Design review: a nanobody against bacterial 7,8-dihydroneopterin aldolase

The site poses a mixed chemical problem. Its helices show nonpolar side chains interspersed with glutamates and glutamines, and the adjoining loops add more polar groups, so a binder must cover greasy surface without stranding the polar groups around it. The target is 7,8-dihydroneopterin aldolase, a bacterial enzyme of folate synthesis. The binder is a nanobody, which meets its target mainly through three loops, CDR1 to CDR3. No experimental measurements were used: structures and binding effects alike are computational predictions.

Target sequence: MQNFDLLHVRQIRAYGYTGLLPEERRLGQWFEVDLSLWLDLAPAAASDVIAETFDYVQAVTAVQELIQTQSFQLIETLAEAIAQLSLADPRIQQVRVQLTKLTPPIANFSGCVTVELTRSPASSHPSGNSRYLERVQPS
Starting nanobody: QVQLVESGGGLVQPRGSLRLSCAASGFTFSTKFMSWYRQAPGKEREMVSTISGNERFINYSDSVKGRFTISRDNAKNTVYLHMNSLKPEDTAVYYCNAIGLGSGPWGQGTQVTVSS

Folding the sequences together gives this model.
């Protein structure tokens, strides 16, 4: 059974407006994303042709733009959207997204909050089951 | 080469409706998050609504929630904005774009004018 190779894109930072509190959605805050992408790197490695490689520059730009332009209540929803952006490339067999609020508005807490989720093309599409299919309506 | 052509704007009375269209070419449309933006005179361009390629993620700005509906037709490479219950503050030039294409060209936009 073939195991896929792994490409990491770390510390993608962007200012965004996702948050449960209204002031988070108005004022914004910094977010950081780490992506882990499972794919077969052999075609790019063998050919040395740009067309065979995953375009991680475009991936960084898309993630930053998504964070900057979208506002959700839950960071889980933002992380799901980031996973779906990454899975749009058919070479990606699985993505792990770690999305961090760098300065969460929690009194007396100097740490950060990270959601981590993993998606594959099959797991990102809960077909026919509406029980927990959450489409967050814009508030 | 990316091209985005917006259409469907016009003059409409308050509480009226319009349907905007954006024809896209030069990229793989079905995989991209598509957004509508608008820009009123003297204001910055702002996001109005966004839809994912598989249509499972849809987002609206607070100012248009419940009044506007975004949709897409991946077979036609077209994204739509159905605008209902229009208000004078919706007056703007409306643009579409894809998230993550970088600084690709904006289209000319389509003017929506809601009489006061």
């Amino acid at each position: 059974m073939q195991n896929f190779d792994l490409l990491h894109v770390r510390q993608i930072r962007a200012y965004g407006y996702t948050g449960l509190l209204p002031e988070e959605r108005r004022l914004g805050q910094w977010f950081e994303v780490d992506l882990s992408l499972w794919l077969d790197l052999a075609p790019a490695a063998a050919s040395d042709v740009i067309a065979e490689t995953f375009d991680y520059v475009q991936a960084v730009t898309a993630v930053q733009e998504l964070i900057q332009t979208q506002s959700f209540q839950l960071i889980e929803t933002l992380a799901e959207a980031i996973a779906q952006l990454s899975l749009a490339d058919p070479r990606i067999q699985q993505v792990r997204v770690q999305l961090t609020k760098l300065t969460p508005p929690i009194a007396n807490f100097s740490g950060c909050v990270t959601v981590e989720l993993t998606r594959s093309p099959a797991s990102s599409h809960p077909s026919g089951n509406s029980r927990y299919l959450e489409r967050v309506q814009p508030s | 080469q990316v091209q985005l052509v917006e259409s469907g704007g016009g003059l409409v009375q308050p509480r009226g409706s319009l349907r905007l269209s954006c024809a896209a070419s030069g990229f793989t449309f079905s995989t991209k998050f598509m957004s509508w933006y608008r820009q009123a005179p003297g204001k910055e361009r702002e996001m109005v609504s966004t839809i994912s390629g598989n249509e499972r993620f849809i987002n609206y700005s607070d100012s248009v929630k419940g009044r506007f509906t975004i949709s897409r037709d991946n077979a036609k490479n077209t994204v739509y904005l159905h605008m209902n219950s229009l208000k004078p503050e919706d007056t703007a030039v409306y643009y579409c774009n894809a998230i993550g294409l970088g600084s690709g060209p904006w289209g000319q936009g389509t003017q929506v004018t809601v009489s006061s």

Both chains are numbered sequentially, so nanobody positions may differ from antibody schemes. Each round tested its replacements together on the reference, meaning the best design so far. The starting nanobody was the first reference.

1. Per the model, binding after Phe33→Asn + Asn59→Lys + Gly102→Leu moved far downward relative to the reference, which stayed in place. In CDR1, Phe33 had packed against the target's Leu66, Gln84 and Leu85. In CDR2, Asn59 had hydrogen-bonded to Gln70 and packed on Phe72, while Gly102 in CDR3 only grazed Thr61. The variant's pose was too uncertain to show what replaced these contacts. One plausible factor is that polar Asn33 suits the target's leucines less well than phenylalanine.

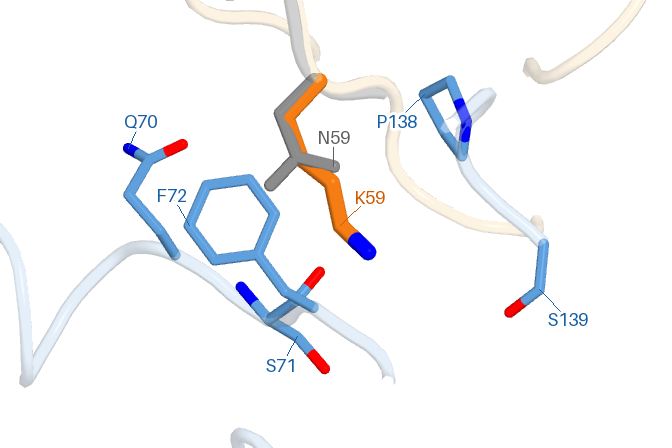
Asn59→Lys, with the old side chain in gray, the new one in orange and the target's Gln70, Ser71, Phe72, Pro138 and Ser139 in blue; the variant is laid onto the earlier design's pose. Throughout, dashed lines are the polar contacts of just the one model drawn; the text goes by what most predictions agree on, which may be fewer bonds.

2. The Thr31→Leu + Lys32→Ser + Ile99→Tyr + Gly102→His variant was predicted to bind the target far less avidly than the reference, which was kept. CDR3 residue Ile99 had packed on the target's Ala62, Glu65 and Leu66. The others made only slight contacts: Thr31 and Lys32, in CDR1, with Ala88 and Gln58, and Gly102, in CDR3, with Thr61. No reliable new pose emerged. Tyrosine's greater bulk may have fitted poorly where isoleucine had sat.

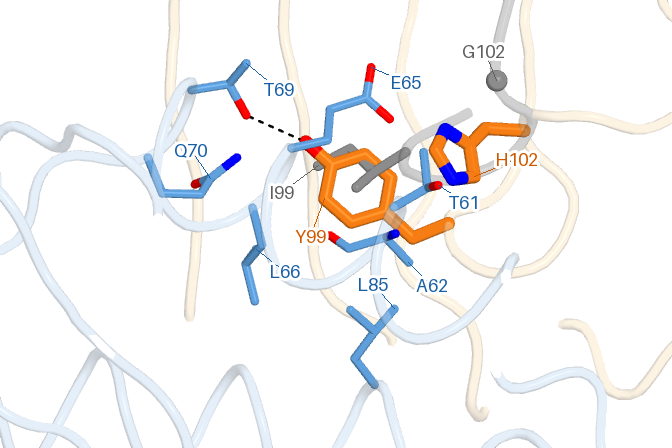
Ile99→Tyr and Gly102→His, with the target's Thr61, Ala62, Glu65, Leu66, Thr69, Gln70 and Leu85.

3. Grafting Asn54→Thr + Phe57→Asn + Gly100→Ser onto the reference was predicted to loosen its grip on the target greatly, so nothing was carried forward. In CDR2, Asn54 lay at the edge of contact with the target's Gln84, and Phe57 had no lasting contact. In CDR3, the backbone of Gly100 hydrogen-bonded to Gln58 and Glu65. The model could not place the variant dependably. Any side chain at position 100 may crowd a spot that glycine leaves open.

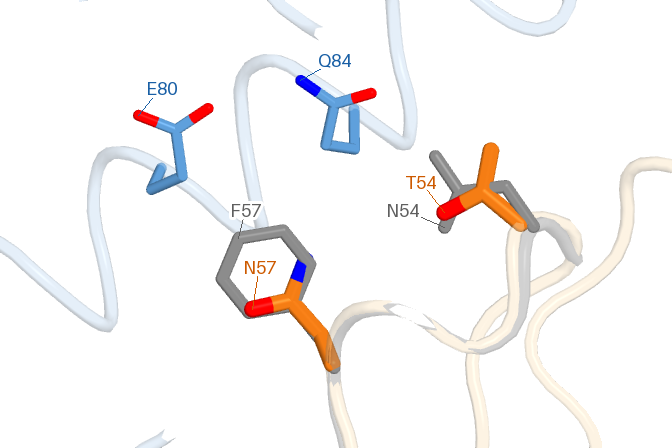
Asn54→Thr and Phe57→Asn, with the target's Glu80 and Gln84; the variant is laid onto the earlier design's pose.

4. Our model suggested that Lys32→Tyr + Phe33→Leu + Glu55→Gly + Leu101→Met enhanced recognition of the target, and this variant became the reference. In CDR1, Leu33 still packed on the target's Leu66 and Leu85, though no longer on Gln84, while Tyr32 kept the slight contact with Gln58 that lysine had made. CDR2 position 55 touched nothing steadily before or after. In CDR3, Leu101 had grazed Gln58; the backbone of Met101 hydrogen-bonded to Glu65. As the pose shifted, Ser35 and Tyr37 gained hydrogen bonds to Gln70, and Tyr37 another to the backbone of Thr69. Asn59 lost its hydrogen bond to Gln70, and Ile99 its packing on Ala62. Leucine probably worked at position 33 because it stays nonpolar against the target's leucines.

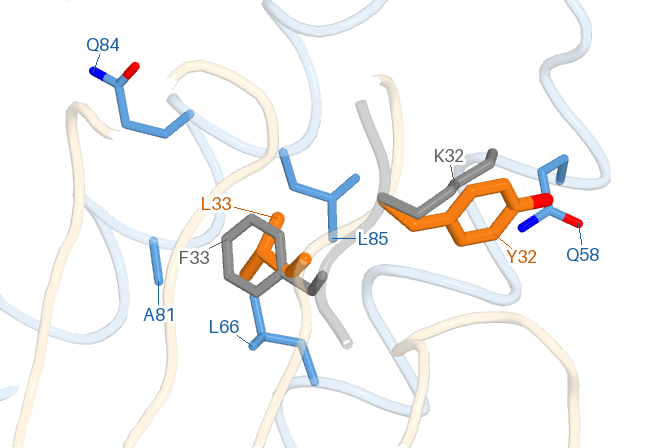
Lys32→Tyr and Phe33→Leu, with the target's Gln58, Leu66, Ala81, Gln84 and Leu85.

5. Per the model, binding after Tyr32→Ser + Ser52→Gly + Gly55→Phe + Asn97→Thr moved far downward relative to the reference from round 4, which remained. Slight contacts disappeared: Tyr32 (CDR1) with the target's Gln58, Ser52 (CDR2) with Gln84, and Asn97 (CDR3) with Glu65. Phe55, in CDR2, found no steady partner, just as Gly55 had not. The shifted pose let Thr31 pack on Ala88 but cost Leu33 its packing on Leu66, Arg56 on Ser124 and Phe57 on Glu80. A large nonpolar side chain without a partner, as at position 55, may be a liability.

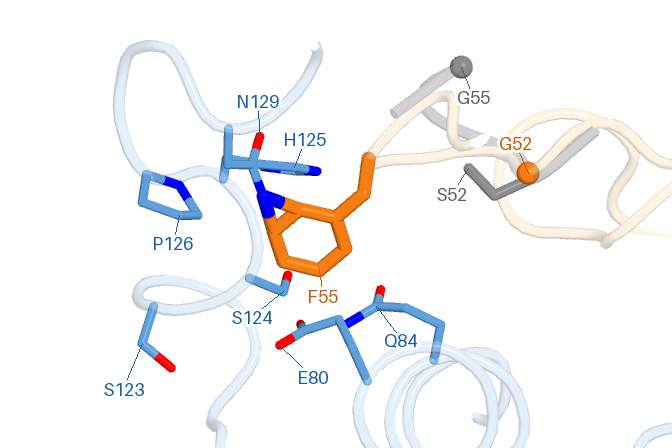
Ser52→Gly and Gly55→Phe, with the target's Glu80, Gln84, Ser123, Ser124, His125, Pro126 and Asn129; the old binder is laid onto the new pose.

6. The Ser35→Tyr + Gly55→Glu + Ser103→Gly variant was predicted to bind the target more avidly than the reference, and it took over that role. In CDR1, Ser35 had hydrogen-bonded to the target's Gln70; Tyr35 packed on it instead. Positions 55 (CDR2) and 103 (CDR3) had no steady contact before or after. The pose shifted: Ile99 gained packing on Ala62 and Leu85, while Tyr37 lost its hydrogen bonds to Gln70 and the Thr69 backbone, and Arg56 its packing on Ser124. The added nonpolar contact around Ile99 may have outweighed those losses.

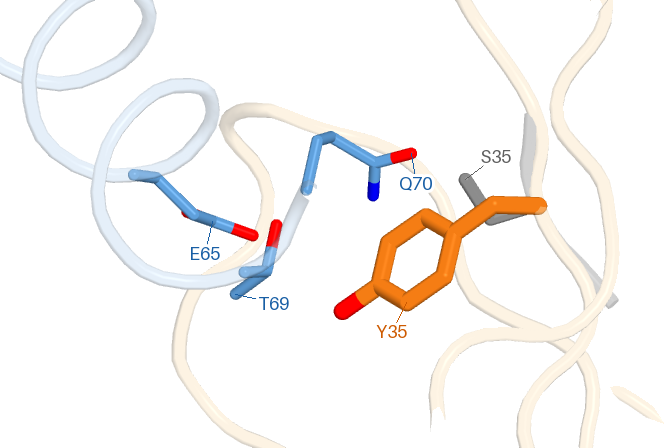
Ser35→Tyr, with the target's Glu65, Thr69 and Gln70.

7. Grafting Tyr32→Glu + Arg56→Gly + Ile99→Val onto the reference was predicted to loosen its grip on the target greatly; the round 6 design stayed. CDR1 residue Tyr32 had touched the target's Gln58 lightly. The side chain of Arg56, in CDR2, had hydrogen-bonded to the backbone of Pro121 and Ser123, and Ile99, in CDR3, had packed on Ala62, Leu66 and Leu85. The new pose was not trustworthy enough to read. Glycine has no side chain with which to replace arginine's hydrogen bonds, a likely part of the loss.

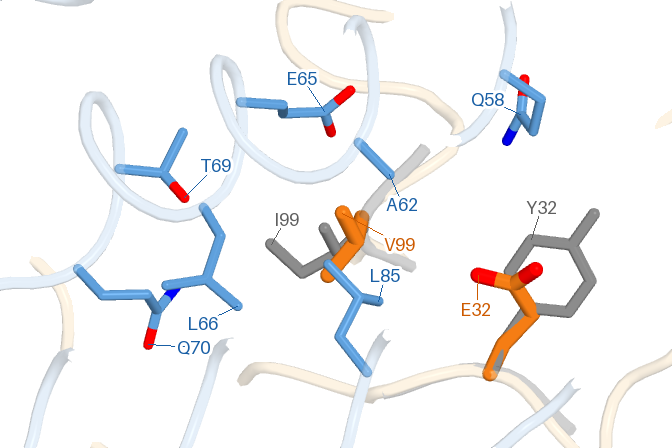
Tyr32→Glu and Ile99→Val, with the target's Gln58, Ala62, Glu65, Leu66, Thr69, Gln70 and Leu85; the variant is laid onto the earlier design's pose.

8. Our model suggested that Thr31→Arg + Tyr32→Val + Ser52→Glu + Arg56→Ile severely hindered recognition of the target, and the reference was unchanged. Arg56 again gave up its hydrogen bonds to the backbone of the target's Pro121 and Ser123. The other three had been marginal: Thr31 and Tyr32, in CDR1, beside Ala88 and Gln58, and Ser52, in CDR2, beside Gln84. The variant had no dependable pose. Isoleucine's side chain cannot hydrogen-bond, which may explain part of the drop.

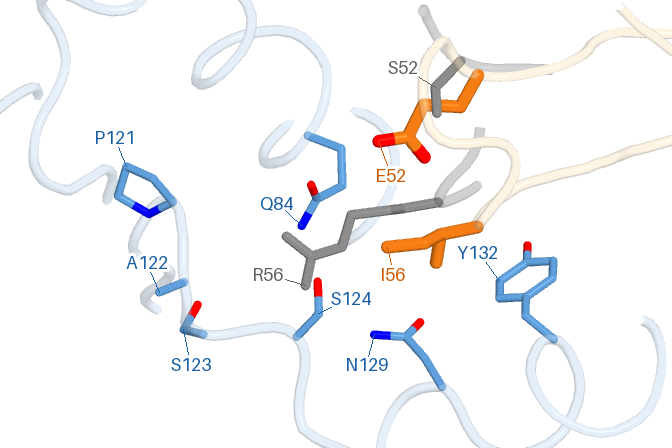
Ser52→Glu and Arg56→Ile, with the target's Gln84, Pro121, Ala122, Ser123, Ser124, Asn129 and Tyr132.

9. Per the model, binding after Tyr32→Phe + Tyr35→Ile + Ser52→Asn moved far downward relative to the reference, which held. Some contacts improved: Phe32 (CDR1) packed on the target's Gln58, which Tyr32 had only grazed, and Asn52 (CDR2) hydrogen-bonded to the backbone of Gln84, where serine's contact had been slight. But Tyr35, in CDR1, had packed on Gln70, and Ile35 made only faint contact with Thr69 and Gln70. The shifted pose also lost Thr50's hydrogen bond to Gln70, Asp62's to Gln73 and Ile99's packing on Leu85. Isoleucine, wholly nonpolar, may be a poor neighbor for polar Gln70.

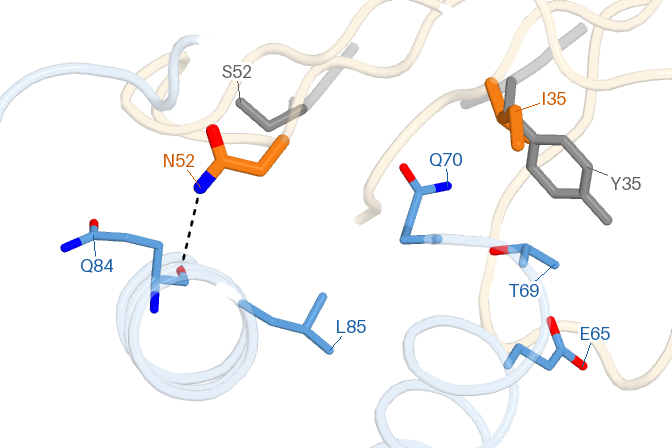
Tyr35→Ile and Ser52→Asn, with the target's Glu65, Thr69, Gln70, Gln84 and Leu85.

10. The Asn59→Gln + Gly100→Asp + Gly102→Val variant was predicted to bind the target far less avidly than the reference, so round 6 still supplied the best design. In CDR2, Asn59 had packed on the target's Phe72. In CDR3, the backbones of Gly100 and Gly102 had both hydrogen-bonded to Glu65, and that of Gly100 also to Gln58. What became of these contacts is unknown, for want of a reliable pose. Asp100 would bring a negative charge near negative Glu65, a probable source of repulsion.

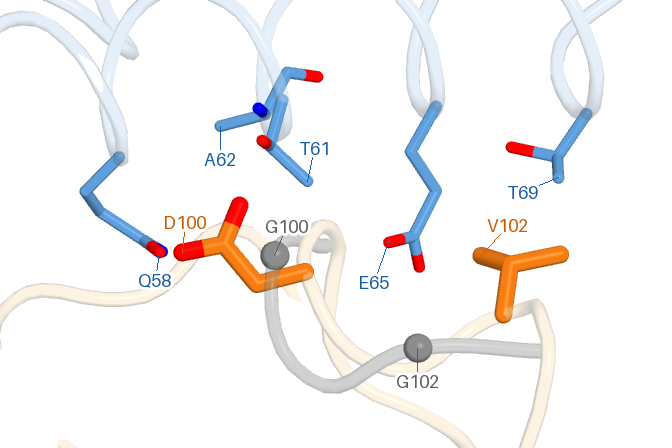
Gly100→Asp and Gly102→Val, with the target's Gln58, Thr61, Ala62, Glu65 and Thr69; the variant is laid onto the earlier design's pose.

11. Grafting Tyr35→Leu + Asn59→Gln + Ile99→Met onto the reference was predicted to loosen its grip on the target greatly, and the reference stood. The replaced residues had packed on the target at Gln70 (Tyr35, CDR1), at Phe72 (Asn59, CDR2), and at Ala62, Leu66 and Leu85 (Ile99, CDR3). The model offered no firm pose for the variant. Like isoleucine in round 9, leucine at position 35 offers Gln70 no polar group, which may have contributed.

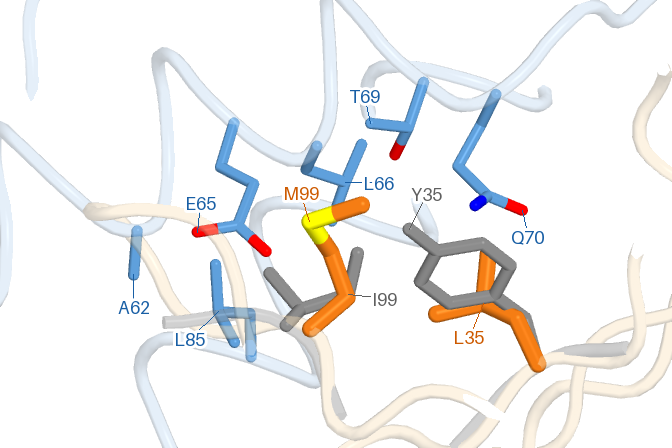
Tyr35→Leu and Ile99→Met, with the target's Ala62, Glu65, Leu66, Thr69, Gln70 and Leu85; the variant is laid onto the earlier design's pose.

12. Our model suggested that Asn59→Leu + Ala98→Lys + Met101→Leu + Gly102→Glu severely hindered recognition of the target; the reference was retained. The binder settled in a different pose. In CDR2, Leu59 left Phe72 and packed on the target's Glu65, Leu66 and Gln70. In CDR3, Ala98 and Met101 had grazed Glu65, and the backbone of Gly102 had hydrogen-bonded to it. Now the backbone of Lys98 hydrogen-bonded to Gln58, that of Leu101 to Asp55, Leu101 also packed on Asp55, Tyr56 and Val57, and Glu102 packed on Ile50. These new contacts look substantial and do not explain the poor prediction.

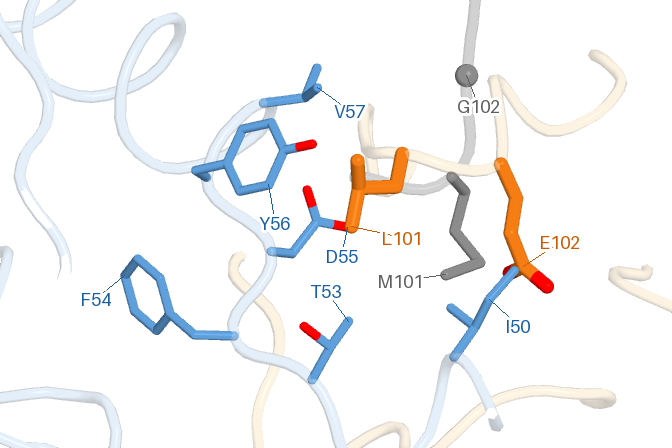
Met101→Leu and Gly102→Glu, with the target's Ile50, Thr53, Phe54, Asp55, Tyr56 and Val57; the old binder is laid onto the new pose.

13. Per the model, binding after Thr28→Asp + Tyr35→Ser + Gly104→Ser moved upward relative to the reference, and this variant replaced it. In CDR1, position 28 had no steady contact before or after, while Ser35 exchanged tyrosine's packing on the target's Gln70 for a hydrogen bond. In CDR3, Ser104 packed on Glu65, which Gly104 had not reached. The pose shifted: Tyr37 regained hydrogen bonds to Gln70 and the Thr69 backbone, and Met47 packed on Phe72, while the backbones of Gly100 and Gly102 lost their hydrogen bonds to Glu65. Serine, small and polar, plausibly suits Gln70.

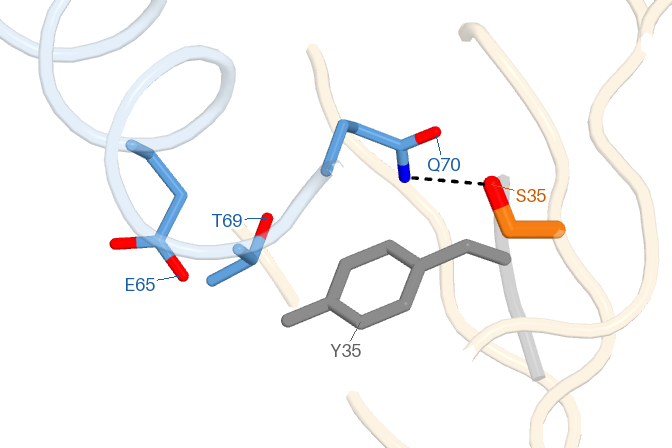
Tyr35→Ser, with the target's Glu65, Thr69 and Gln70.

14. The Glu55→Trp + Arg56→Gln + Ile99→Tyr + Ser104→Asn variant was predicted to bind the target far less avidly than the reference, now the round 13 design, which stayed. In CDR2, Trp55 found no steady contact, as Glu55 had not. Arg56 had hydrogen-bonded to the backbone of the target's Ser120 and packed on Ala122; Gln56 did neither. In CDR3, Ile99 had packed on Ala62, Glu65, Leu66 and Leu85, whereas Tyr99 kept only Leu66 and added a hydrogen bond to Thr69. Asn104 merely grazed Glu65, on which Ser104 had packed. Met47 and Thr50 also lost packing on Gln70, and Asn54 its hydrogen bond to Gln84. Glutamine may simply be too short to replace arginine.

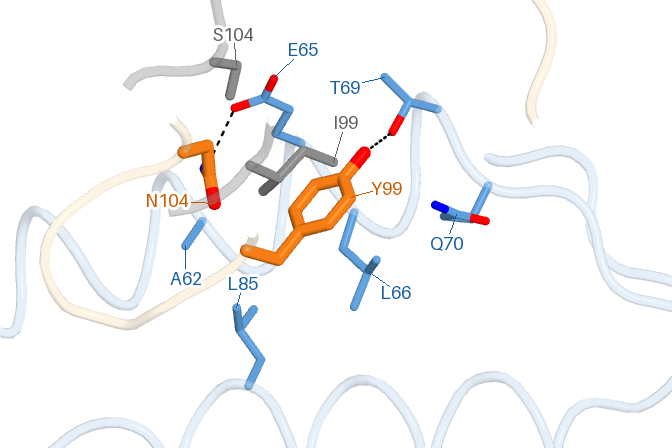
Ile99→Tyr and Ser104→Asn, with the target's Ala62, Glu65, Leu66, Thr69, Gln70 and Leu85.

15. Grafting Asp28→Thr + Met101→Leu + Gly102→Ser + Ser104→Glu onto the reference was predicted to loosen its grip on the target greatly, so none was adopted. CDR1 position 28 stayed out of steady contact. In CDR3, Met101 had packed on the target's Gln58 and Ala59, with a backbone hydrogen bond to Gln58; Leu101 only brushed Glu65. Gly102's slight contact with Gln58 vanished, as did position 104's packing on Glu65. Tyr32 gained packing on Gln58, and Leu33 on Leu66 and Leu85, but Met47 lost Gln70 and Phe72, and Ile99 lost Ala62. Glu104 and Glu65 are both negative, so repulsion probably played a part.

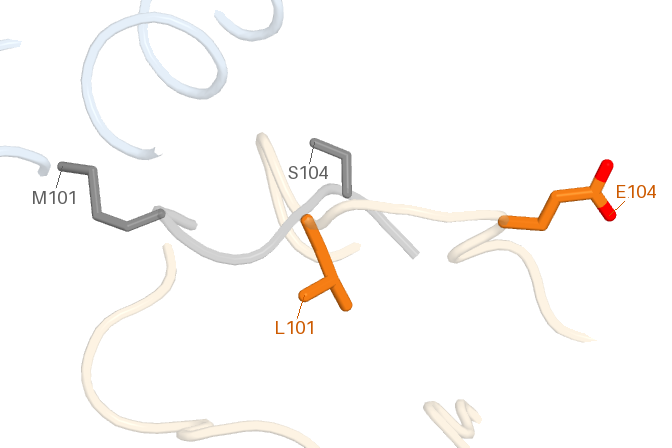
Met101→Leu and Ser104→Glu, with the old binder laid onto the new pose; no target residue lies close enough to be drawn.

16. Our model suggested that Thr31→Arg + Asn54→Ser + Ile99→Leu severely hindered recognition of the target, and the reference remained. In CDR1, Thr31 had grazed the target's Ala88; Arg31 packed on Asp89 and formed a salt bridge with it, though close to like-charged Arg91. In CDR2, Ser54 kept asparagine's hydrogen bond to Gln84. In CDR3, Leu99 packed on Gln70 instead of isoleucine's partners, Ala62, Glu65, Leu66 and Leu85. Elsewhere Tyr37 lost its hydrogen bond to the Thr69 backbone, Arg56 its packing on Ala122 and Met101 its packing on Gln58. Moving a nonpolar side chain from the leucines to a polar glutamine was probably unfavorable.

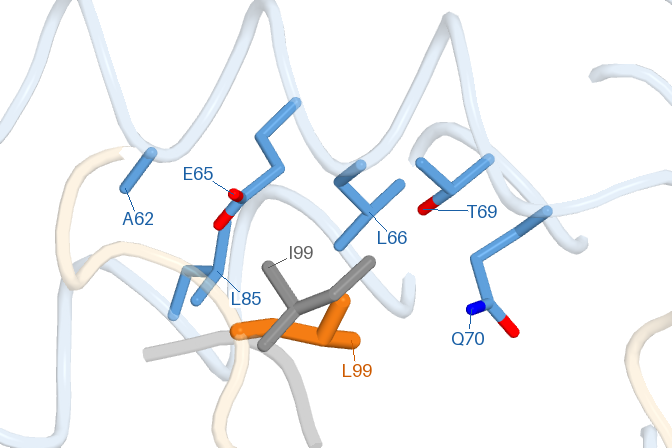
Ile99→Leu, with the target's Ala62, Glu65, Leu66, Thr69, Gln70 and Leu85.

17. Per the model, binding after Asn59→Met + Gly100→Trp + Gly102→Tyr moved far downward relative to the reference, which was left as it was. In CDR2, Asn59 had packed on the target's Phe72. In CDR3, Gly100 had lain lightly against Ala62 and Leu85, and Gly102 against Gln58. The variant's pose could not be trusted. Two bulky aromatic side chains in place of glycines may have been too large for this part of the interface.

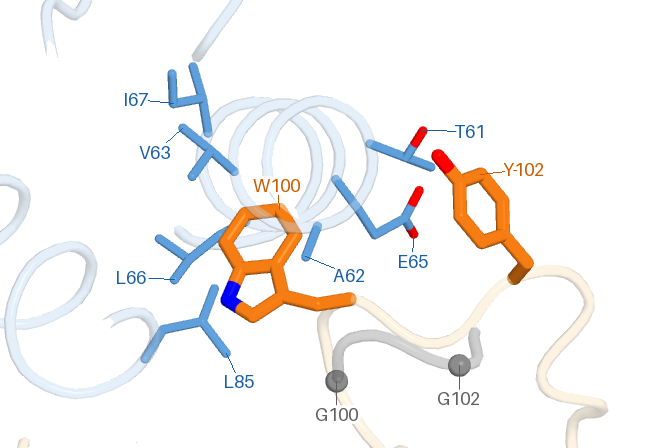
Gly100→Trp and Gly102→Tyr, with the target's Val57, Thr61, Ala62, Val63, Glu65, Leu66, Ile67 and Leu85; the variant is laid onto the earlier design's pose.

The best design overall was the one from round 13, predicted to bind far more strongly than the starting nanobody. It differs from the start by Thr28→Asp, Lys32→Tyr, Phe33→Leu, Leu101→Met, Ser103→Gly and Gly104→Ser.

Final nanobody: QVQLVESGGGLVQPRGSLRLSCAASGFDFSTYLMSWYRQAPGKEREMVSTISGNERFINYSDSVKGRFTISRDNAKNTVYLHMNSLKPEDTAVYYCNAIGMGGSPWGQGTQVTVSS

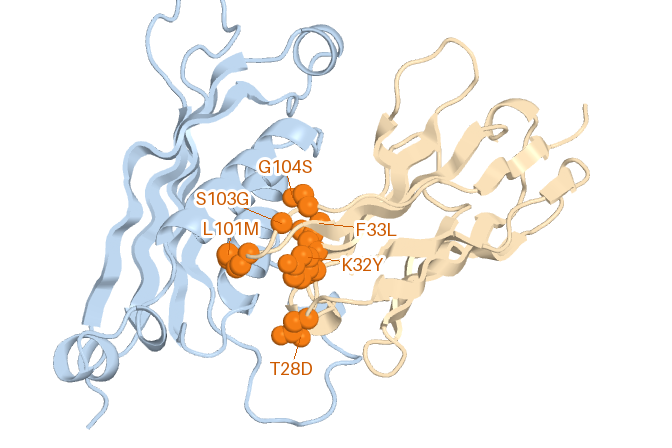
The whole final complex, with the target in pale blue, the binder in pale orange and the side chains that differ from the start as orange spheres.

What this target wants, as far as the predictions favor anything, is a nonpolar center with polar, well-fitted surroundings. No round tested a replacement alone, so each lesson is provisional. At position 99, isoleucine against Ala62, Leu66 and Leu85 was favored; valine, leucine, methionine and tyrosine appeared only in weaker variants. Position 33 should stay nonpolar, with leucine in the best design. Facing Gln70, position 35 favored a side chain with a hydroxyl, serine or tyrosine, over isoleucine or leucine. Arg56 is worth keeping for its reach to the 120–122 loop, and Asn59 for its place against Phe72, since no substitute for either did well. Phe57, which in the final model packs on Phe72, Thr77, Glu80, Ala81 and Gln84, also merits keeping.

In CDR3, the predictions favor glycine at 100 and 102, methionine at 101 and serine at 104. Avoid bulk at the glycines, added negative charge near Glu65, and large aromatic residues at position 55, where both glycine and glutamate were tolerated. A new contact, even a salt bridge such as Arg31 with Asp89, should not be bought by displacing Ile99 from its nonpolar patch.